Reading the interface of a nanobody designed against TdiR

The starting design is a 120-residue nanobody that sits against a patch of helix, strand and loop on TdiR, a transcriptional regulatory protein from Thauera aromatica. Every structure and outcome here is predicted, and none rests on a binding measurement.

The target sequence is: MQATKTGNASTVFVVDDEASVRDSLTWLLNSISLDVRTFESAKDFLDADISCTHGCVVLDVRMQNVSGLQLQQALSERGFKLPIIFLSAYGDAQMGAQAVKKGAFDFLQKPYRNQDLLDAVNAALALNREMADKQNEKQKHLDLLATLSQREMEILDKVVAGSSSKEIAKLLGISYKTVEAHRGRIISKLGLKSTGDLMHFVMRGSSHCSDCGRQPLPGSSPCRPAA

The starting nanobody is: QVQLVESGGGMVQPGGSLRLSCAASGFTVYYHILSWVRRAPGKGPEWVSSISRYSGGKLYADSVKGRFTISRDNAKNTLYLQMNSLKPEDTALYYCAKISFFGGDSSTDWGQGTQVTVSS

Predicted complex (target, then binder):
């Protein structure tokens, strides 16, 4: 029997080739009102081609035919973004370590306490929601920028670089009045009230270095001076 | 800014003990997977141990299981590796590592390492 639900809020996907483990995890996760879908193999999970906006995966490291590590790799190649929690048996420590290195959200060593599993799942779901919200805000920001004409983007780039309308007019070979008209259109298209809001809008889109640690959006370094 | 500073290495006789510390700043150790990795002379990096988020699990390489214990002190924001029954083969530069999750991928922040030498 297959689930017919369209993607709801958060779903926990359980991938384990032992039916008793799948049943036990389903019972446990249902007890705190989480929706669960189970899969007996890596192939079944891949074939389901889950449309993944909200959820997490609980995945056995050792499975017949296609291991949890192989599934993790295949999901990564498909751009799968949901956090994965690995279940690792005593003799599987090296596989567990590899899963962590390859981007597992967390791991649990069998036997684990029920509360430890629930804590890991709840943490994965919370981070997934936070990351999905940030990605949605980033996409909305990009969608708004995509409404700008080529000329409007050129002017925005100069405004962000600190150029005045007079300087921009000189740089682009157009009148001061034309620059001001474009700035007005930019503000209107981005849903802003003023030029001050424009700078704030651009800074929000480039965001936060402390969690990601790596790369602000192109053209700015709001968290830390560029190296 | 994420920083990891290892300490507690040194010279010890076979059979002895050392406790390594990794003082963390720029993040809270409780919420992240943390690992110890070592590099022996002339060899590549070798994973030693990992501790899960919220202390739900600990993993050890077969070569250290039963002798080494990973732990953390959340109040001090510090990761530890207790090393007992040390062998000459444990001689290495030991690093702590923070594993960060980024939507199905990960990145690692490393400390500079602390030297452990077990002289036979």
């Amino acid at each position: 029997m297959q689930a017919t639900k369209t993607g709801n809020a958060s779903t926990v996907f359980v991938v384990d080739d032992e039916a008793s483990v799948r049943d036990s995890l389903t019972w446990l996760l249902n007890s705190i009102s989480l929706d669960v879908r189970t899969f007996e193999s890596a192939k079944d999970f891949l074939d389901a081609d889950i449309s993944c906006t909200h959820g997490c995966v609980v995945l056995d490291v050792r499975m017949q035919n296609v291991s949890g590590l192989q599934l993790q790799q295949a999901l990564s190649e498909r751009g799968f973004k949901l956090p994965i929690i690995f279940l690792s048996a005593y003799g599987d420590a090296q596989m567990g370590a590899q899963a962590v290195k390859k981007g597992a959200f967390d791991f649990l060593q069998k036997p684990y306490r029920n509360q430890d599993l629930l804590d890991a799942v709840n943490a994965a779901l919370a981070l997934n929601r936070e990351m999905a919200d940030k990605q949605n805000e980033k996409q909305k920001h990009l969608d708004l920028l995509a409404t700008l004409s080529q000329r409007e983007m050129e002017i925005l780039d100069k405004v962000v670089a600190g150029s005045s309308s007079k300087e921009i007019a000189k740089l682009l070979g157009i009148s001061y009045k034309t620059v001001e008209a474009h700035r007005g259109r930019i503000i209107s298209k981005l849903g802003l009230k003023s030029t001050g809001d424009l700078m704030h809008f651009v800074m929000r889109g480039s965001s936060h270095c402390s969690d990601c640690g790596r790369q602000p959006l192109p053209g700015s370094s709001p968290c830390r001076p560029a190296a | 800014q994420v920083q990891l500073v290892e300490s507690g290495g040194g010279m010890v006789q076979p059979g002895g003990s050392l406790r390594l510390s990794c003082a963390a700043s720029g993040f809270t150790v409780y919420y992240h997977i943390l690992s110890w990795v070592r590099r022996a002379p002339g060899k590549g990096p070798e994973w030693v141990s990992s501790i899960s988020r919220y202390s739900g699990g600990k993993l050890y390489a077969d070569s250290v299981k039963g002798r080494f214990t990973i732990s953390r002190d959340n109040a001090k924001n510090t990761l530890y590796l207790q090393m007992n029954s040390l062998k000459p083969e444990d001689t290495a530069l030991y690093y702590c590592a923070k594993i960060s999750f980024f939507g199905g991928d990960s990145s690692t922040d490393w400390g500079q390492g602390t030297q452990v030498t077990v002289s036979s």

Numbering runs sequentially along each chain, with no antibody scheme. Binder I33 in CDR1 and S50, S52 and L59 in CDR2 gather around F107, on a target strand. Binder R53 hydrogen-bonds with target F105 and D106, while the binder's framework residue W47 lies against a target helix. From CDR3, I99 meets target V100, and F101 rests on target P83, F105, L127 and M131. Each round makes one or more changes to the template, meaning the best design so far, and is judged against it.

Which better describes the G103W variant, a stronger binder than the template or a weaker one? A weaker one, by prediction, so the start remains the template. This CDR3 glycine only grazes the target, whereas tryptophan presses on target K81, L127, N128 and M131. The binder shifts, however, and its F101 leaves target M131. The large ring may win its contacts by disturbing a better arrangement.

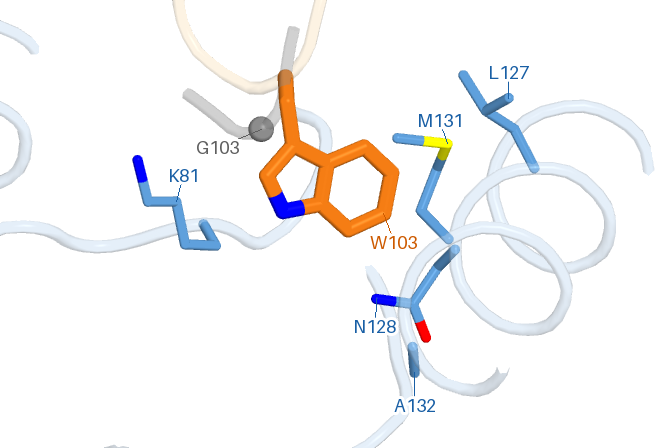
G103W is shown with the old residue in gray, the new one in orange, and target K81, L127, N128 and M131 in blue. Dashes in these pictures mark polar contacts in a single prediction; the discussion ignores those that don't recur across predictions.

Could I33H cost the binder some of its grip? Yes, the predicted grip loosens greatly, and the change is dropped. Isoleucine lies against target V100 and F107, both hydrophobic. The histidine variant cannot be placed reliably, so there are no new contacts to read, but a polar ring plausibly suits this greasy spot poorly.

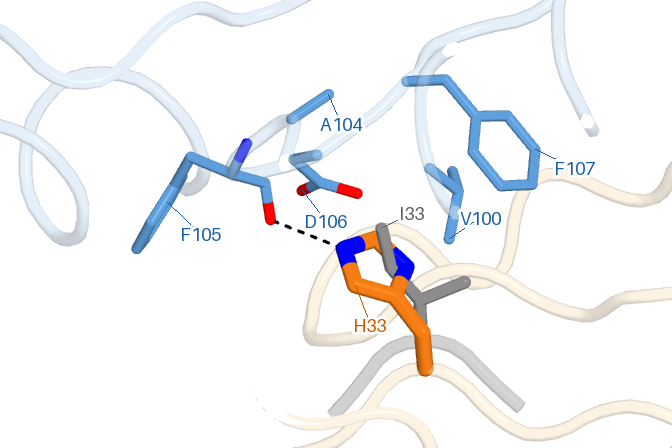
I33H is shown with target V100, F105 and F107.

Would you classify binding after F101Y as increased, decreased or unchanged? Increased, in the prediction, and this variant becomes the template. The CDR3 ring keeps target P83, F105 and L127, gives up M131, and adds the target loop residues G103 and A104. Tyrosine preserves the aromatic packing, and its hydroxyl may suit the backbone of that loop, although no hydrogen bond is evident.

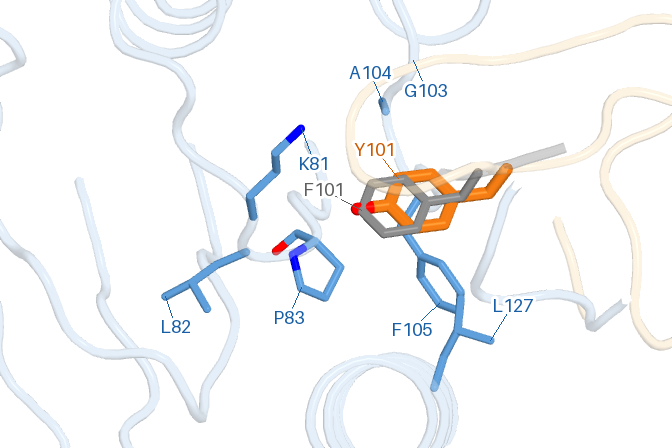
F101Y is shown with target P83, G103, A104, F105 and L127.

Is S107W deleterious to binding? Yes, it is predicted to be, and serine stays. This CDR3 position has no lasting contact until tryptophan reaches target P225. The binder then shifts, with its W47 leaving target A93 and Q94 and its S50 leaving target F107. An outlying contact seems a poor return for moving the whole binder.

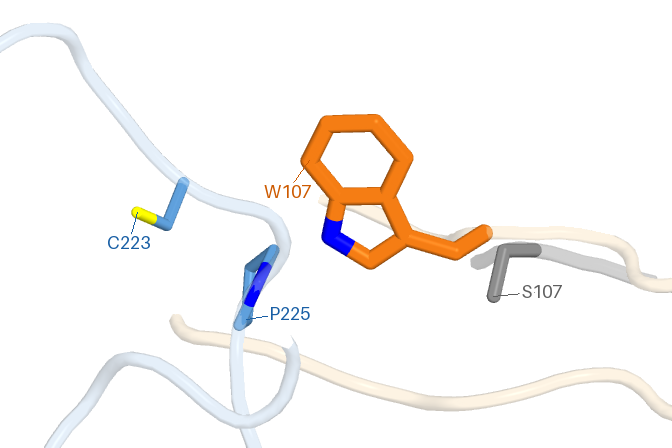
S107W is shown with target C223 and P225.

Does the S52G variant lose affinity? Yes, computed affinity falls, so the template holds. Serine in CDR2 rests on target F107, while glycine only brushes that ring and the neighboring D106. Binder G56 also loses its backbone hydrogen bond with target Q109. Removing even a small side chain may leave a gap and slacken the loop.

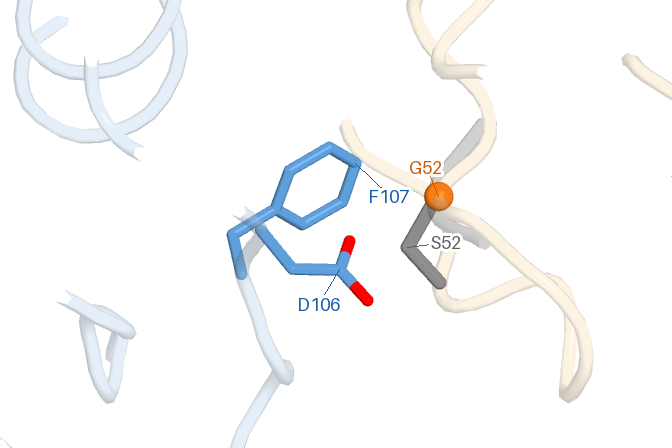
S52G is shown with target D106 and F107.

Is the G57S/S100N/D105G variant a stronger binder than the template, or a weaker one? Stronger, as modelled, and all three changes carry forward. In CDR2, a glycine that hardly meets the target becomes a serine that fits against target F107 and L108 and hydrogen-bonds to the backbone of Q109, although binder G56 loses its own bond there. In CDR3, position 100 stays unengaged and position 105 stays marginal. G57S offers the most visible explanation, but no variant separates it from its companions.

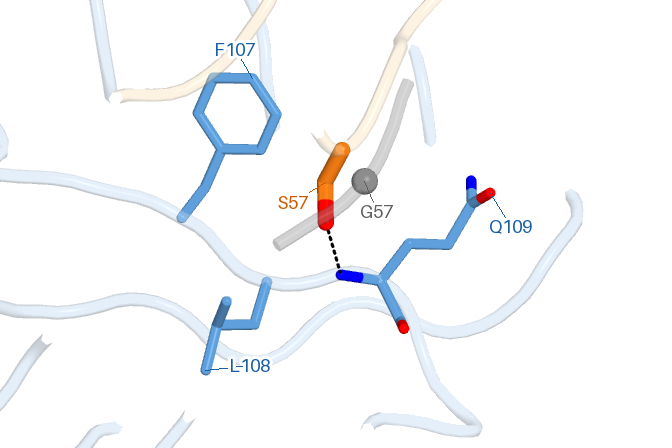
G57S is shown with target F107, L108 and Q109.

Could I99E loosen the binder's grip? No, the predicted grip stays about as before, and isoleucine is retained. Glutamate in CDR3 still touches target V100 and adds a salt bridge to target R224. Meanwhile binder W47 loses target A93 and Q94, and binder S50 loses target F107, so gains and losses may cancel.

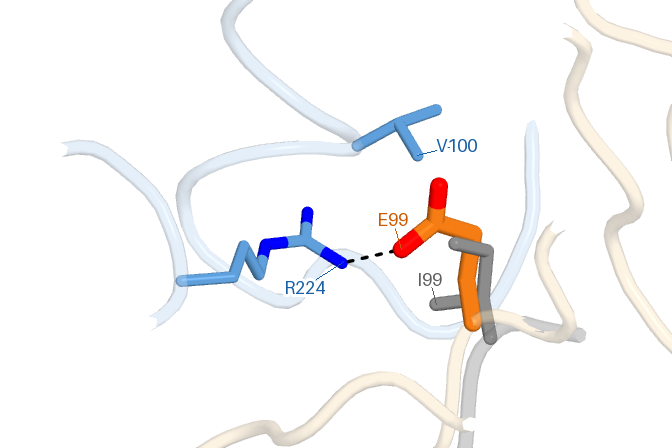
I99E is shown with target V100 and R224.

Does S55H leave binding increased, decreased or unchanged? Essentially unchanged in the prediction, so it is not adopted. Like serine, histidine at this CDR2 position lies against target D116, and it adds a hydrogen bond to target D106. Binder S57 loses its bond to target Q109, however, which suggests an even trade.

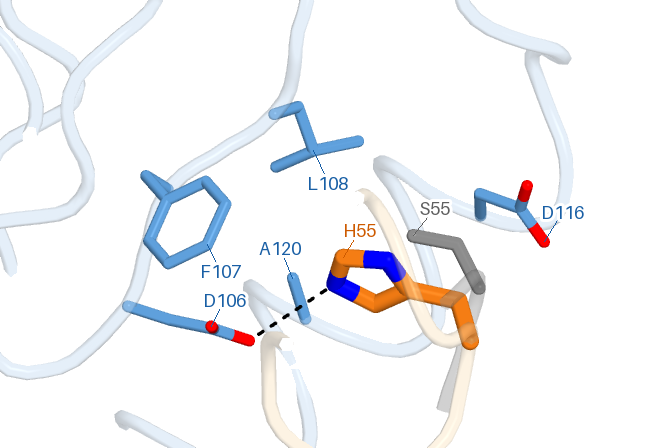
S55H is shown with target D106 and D116.

Is L34M/F102L/T108I deleterious? No, it is predicted to be neutral, and the template stands. Binder position 34 in CDR1 makes no stable contact with either side chain. In CDR3, leucine skims target M131 just as phenylalanine does, and the new isoleucine only grazes target R214. Such marginal positions may have little to gain or lose.

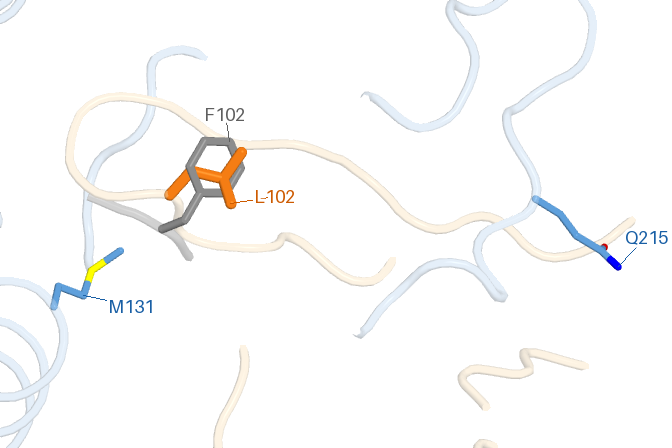
F102L is shown with target M131 and Q215.

Does the V29L/H32Y/Y54G variant lose affinity? No, computed affinity is preserved, and the template stays. In CDR1, position 29 remains unengaged, while the new tyrosine at 32 finds target L217. In CDR2, glycine gives up the old tyrosine's contact with target A123. These effects may offset each other, or both may be minor.

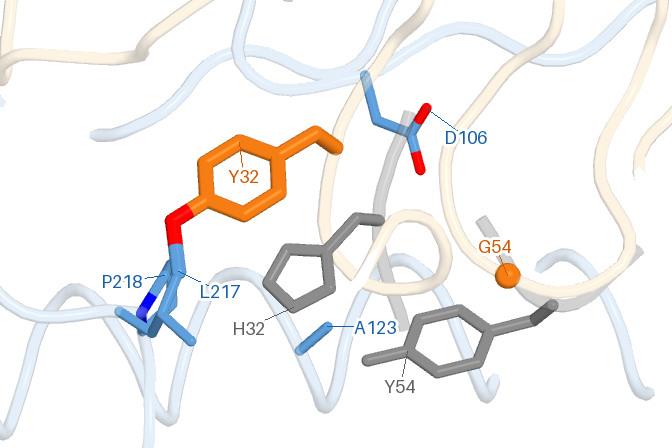
H32Y and Y54G are shown with target A123 and L217.

Which describes V29I/L34M/F102L, stronger or weaker? Neither; it is expected to bind equivalently and is set aside. Each change swaps one hydrophobic side chain for another. The two CDR1 positions still lack a steady partner, and position 102 loses only a faint touch on target M131. Binder S57 slips off target F107 without evident cost.

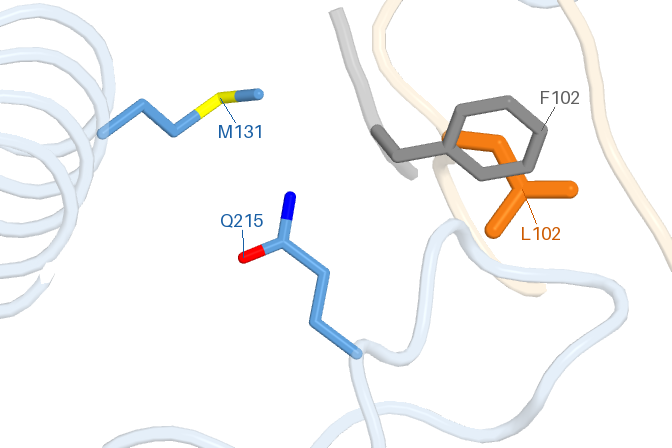
F102L is shown alongside target M131 and Q215.

Could F102L alone cost the binder some grip? No, the predicted grip tightens slightly, and this becomes the template. Phenylalanine's glancing contact with target M131 gives way to an equally light one between leucine and target D211. The contacts do not explain the gain, and it is not seen in the two earlier combinations containing this change.

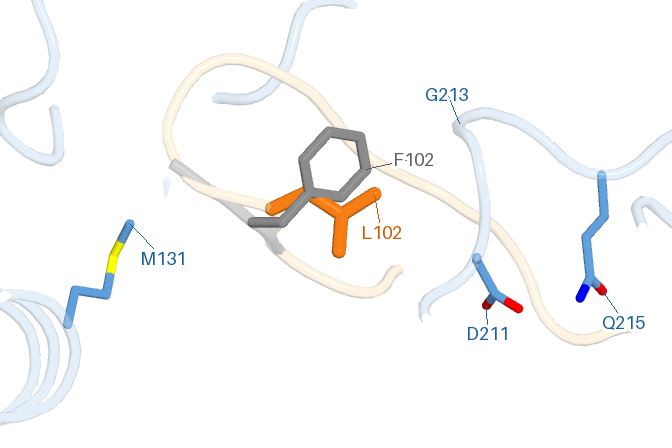
F102L is shown with target M131, D211, G213 and Q215.

How would you classify binding after S52G/S107E/T108I? Decreased, by prediction, so none of these changes is kept. Neither new CDR3 side chain engages the target steadily, while glycine at 52 again gives up the packing against target F107. Since S52G is unfavorable alone on an earlier template, it is the likeliest cause.

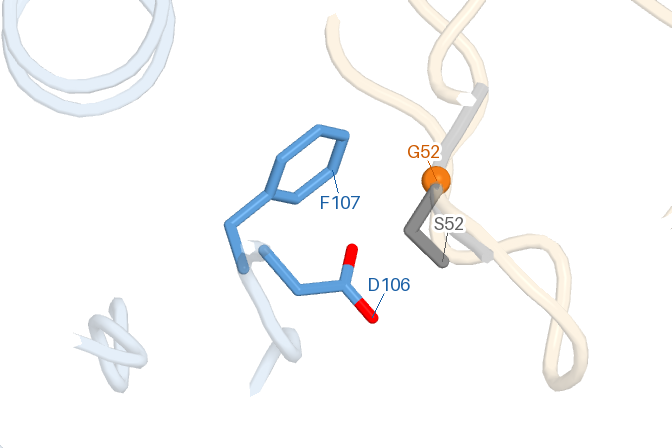
S52G is shown alongside target D106 and F107.

Is I33F deleterious? Yes, slightly, as modelled, and isoleucine stays. Phenylalanine keeps the contact with target V100 but loses target F107, as do binder S50, S52 and S57. The larger ring probably disturbs that cluster. Its much milder penalty compared with histidine suggests that hydrophobic character matters most here, with shape refining the fit.

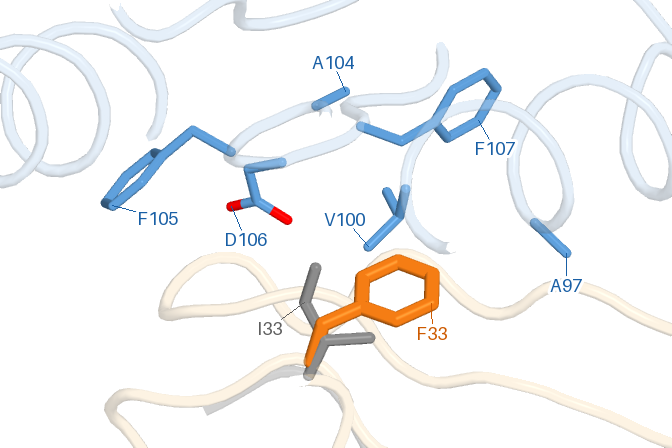
I33F is shown with target A97, V100 and F107.

Does the Y54G variant lose affinity? No, predicted affinity is preserved, and the template is unchanged. Removing the CDR2 ring ends its contact with target A123, while neighboring binder S55 gains a hydrogen bond to target D116, among other adjustments. The tyrosine's contact appears dispensable, or at least easily compensated.

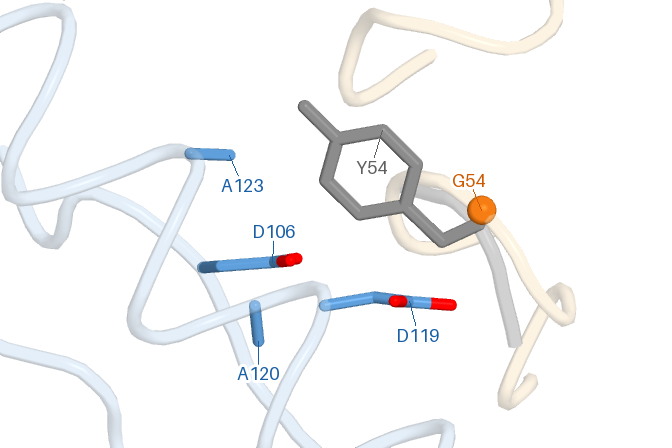
Y54G is shown with target D106, D119, A120 and A123.

Is S52G/L102G/S107E a stronger binder than the template, or a weaker one? Weaker, in the prediction, and it is dropped. Glutamate now forms a salt bridge with target R214, and position 102 remains in only light contact. Glycine at 52 again loses its packing on target F107, and binder Y101 leaves target G103 and A104. The recurring S52G is the natural suspect, though the other changes may contribute.

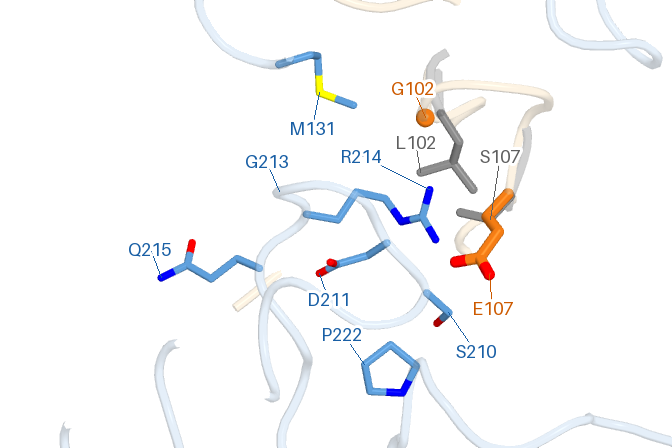
S107E and L102G are shown with target M131, D211 and R214.

Could Y31D/L34M/Y54G weaken the grip? No, the computed grip is much as before, and the template stays. Neither CDR1 position holds a steady contact before or after, so the new charge has no evident target partner to attract or repel. Position 54 again lets go of target A123 with no net penalty.

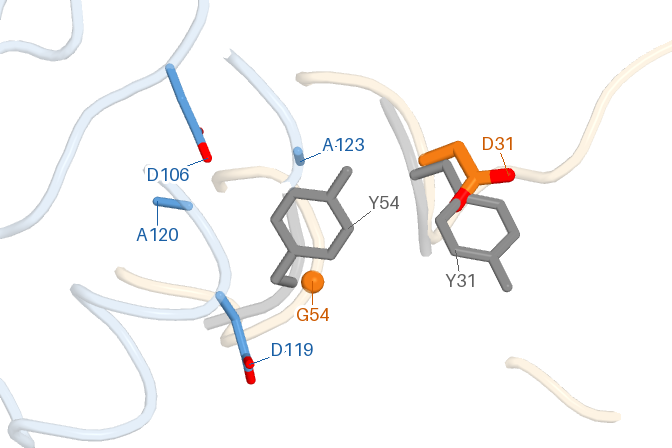
Y54G and Y31D are shown with target D106, D119, A120 and A123.

Is binding increased, decreased or unchanged by G104S? About unchanged, as predicted, so glycine remains. This CDR3 glycine skims target K102 and G103, and serine just as lightly meets target S76, K81 and K102. Nearby, binder L102 settles against target D211 and C212, but the added contacts bring no clear benefit.

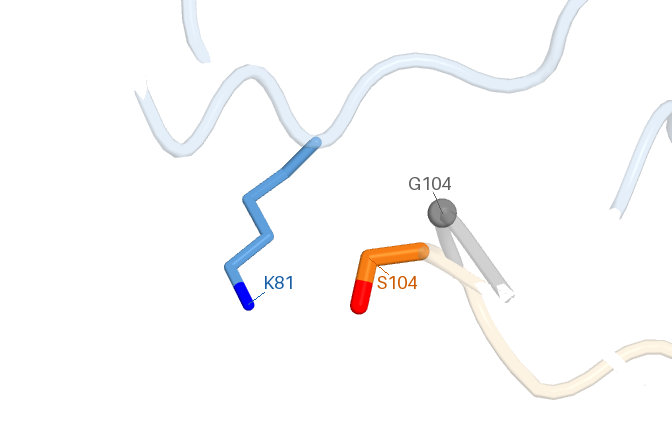
G104S is shown with target K81.

The best design overall is the template from round twelve, which carries G57S/S100N/F101Y/F102L/D105G. It is predicted to bind far better than the start, and its interface is modelled with confidence.

Its sequence is: QVQLVESGGGMVQPGGSLRLSCAASGFTVYYHILSWVRRAPGKGPEWVSSISRYSGSKLYADSVKGRFTISRDNAKNTLYLQMNSLKPEDTALYYCAKINYLGGGSSTDWGQGTQVTVSS

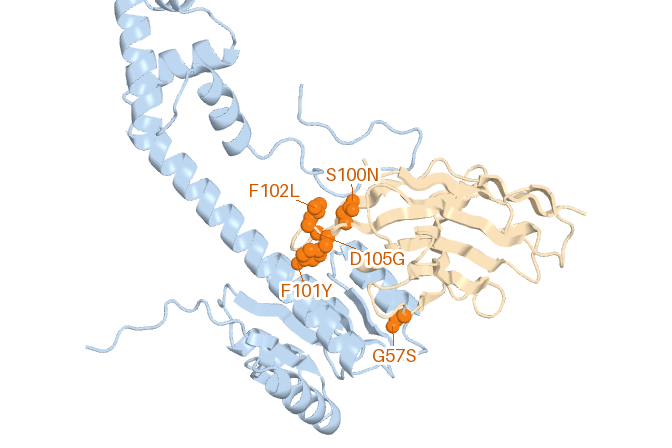
The final complex shows the target in pale blue and the binder in pale orange, with side chains that differ from the start as orange spheres.

What, then, does TdiR want from a binder? The predictions favor a close fit around target F107 and V100. On the binder, that means a branched hydrophobic isoleucine at 33 and serine rather than glycine at 52. Serine at 57, which reaches the target strand's backbone, is favored in combination with N100 and G105. In CDR3, the predictions prefer tyrosine at 101, against target P83, L127 and the loop from G103 to F105, and lean slightly toward leucine at 102. Binder W47, S50, R53, L59 and S106 also line the interface, though no round tests alternatives to them.

The predictions argue against rings at binder position 33, especially histidine, against glycine at 52, and against tryptophan at 103 or 107, where it shifts the pose. They tolerate the changes tried at binder positions 29, 31, 32, 34, 54, 55, 99 and 104 without rewarding them. An extra salt bridge or hydrogen bond does not by itself assure a predicted gain, so the favored course is to keep the packing around target F107 intact and refine the fit with modest changes in side-chain size.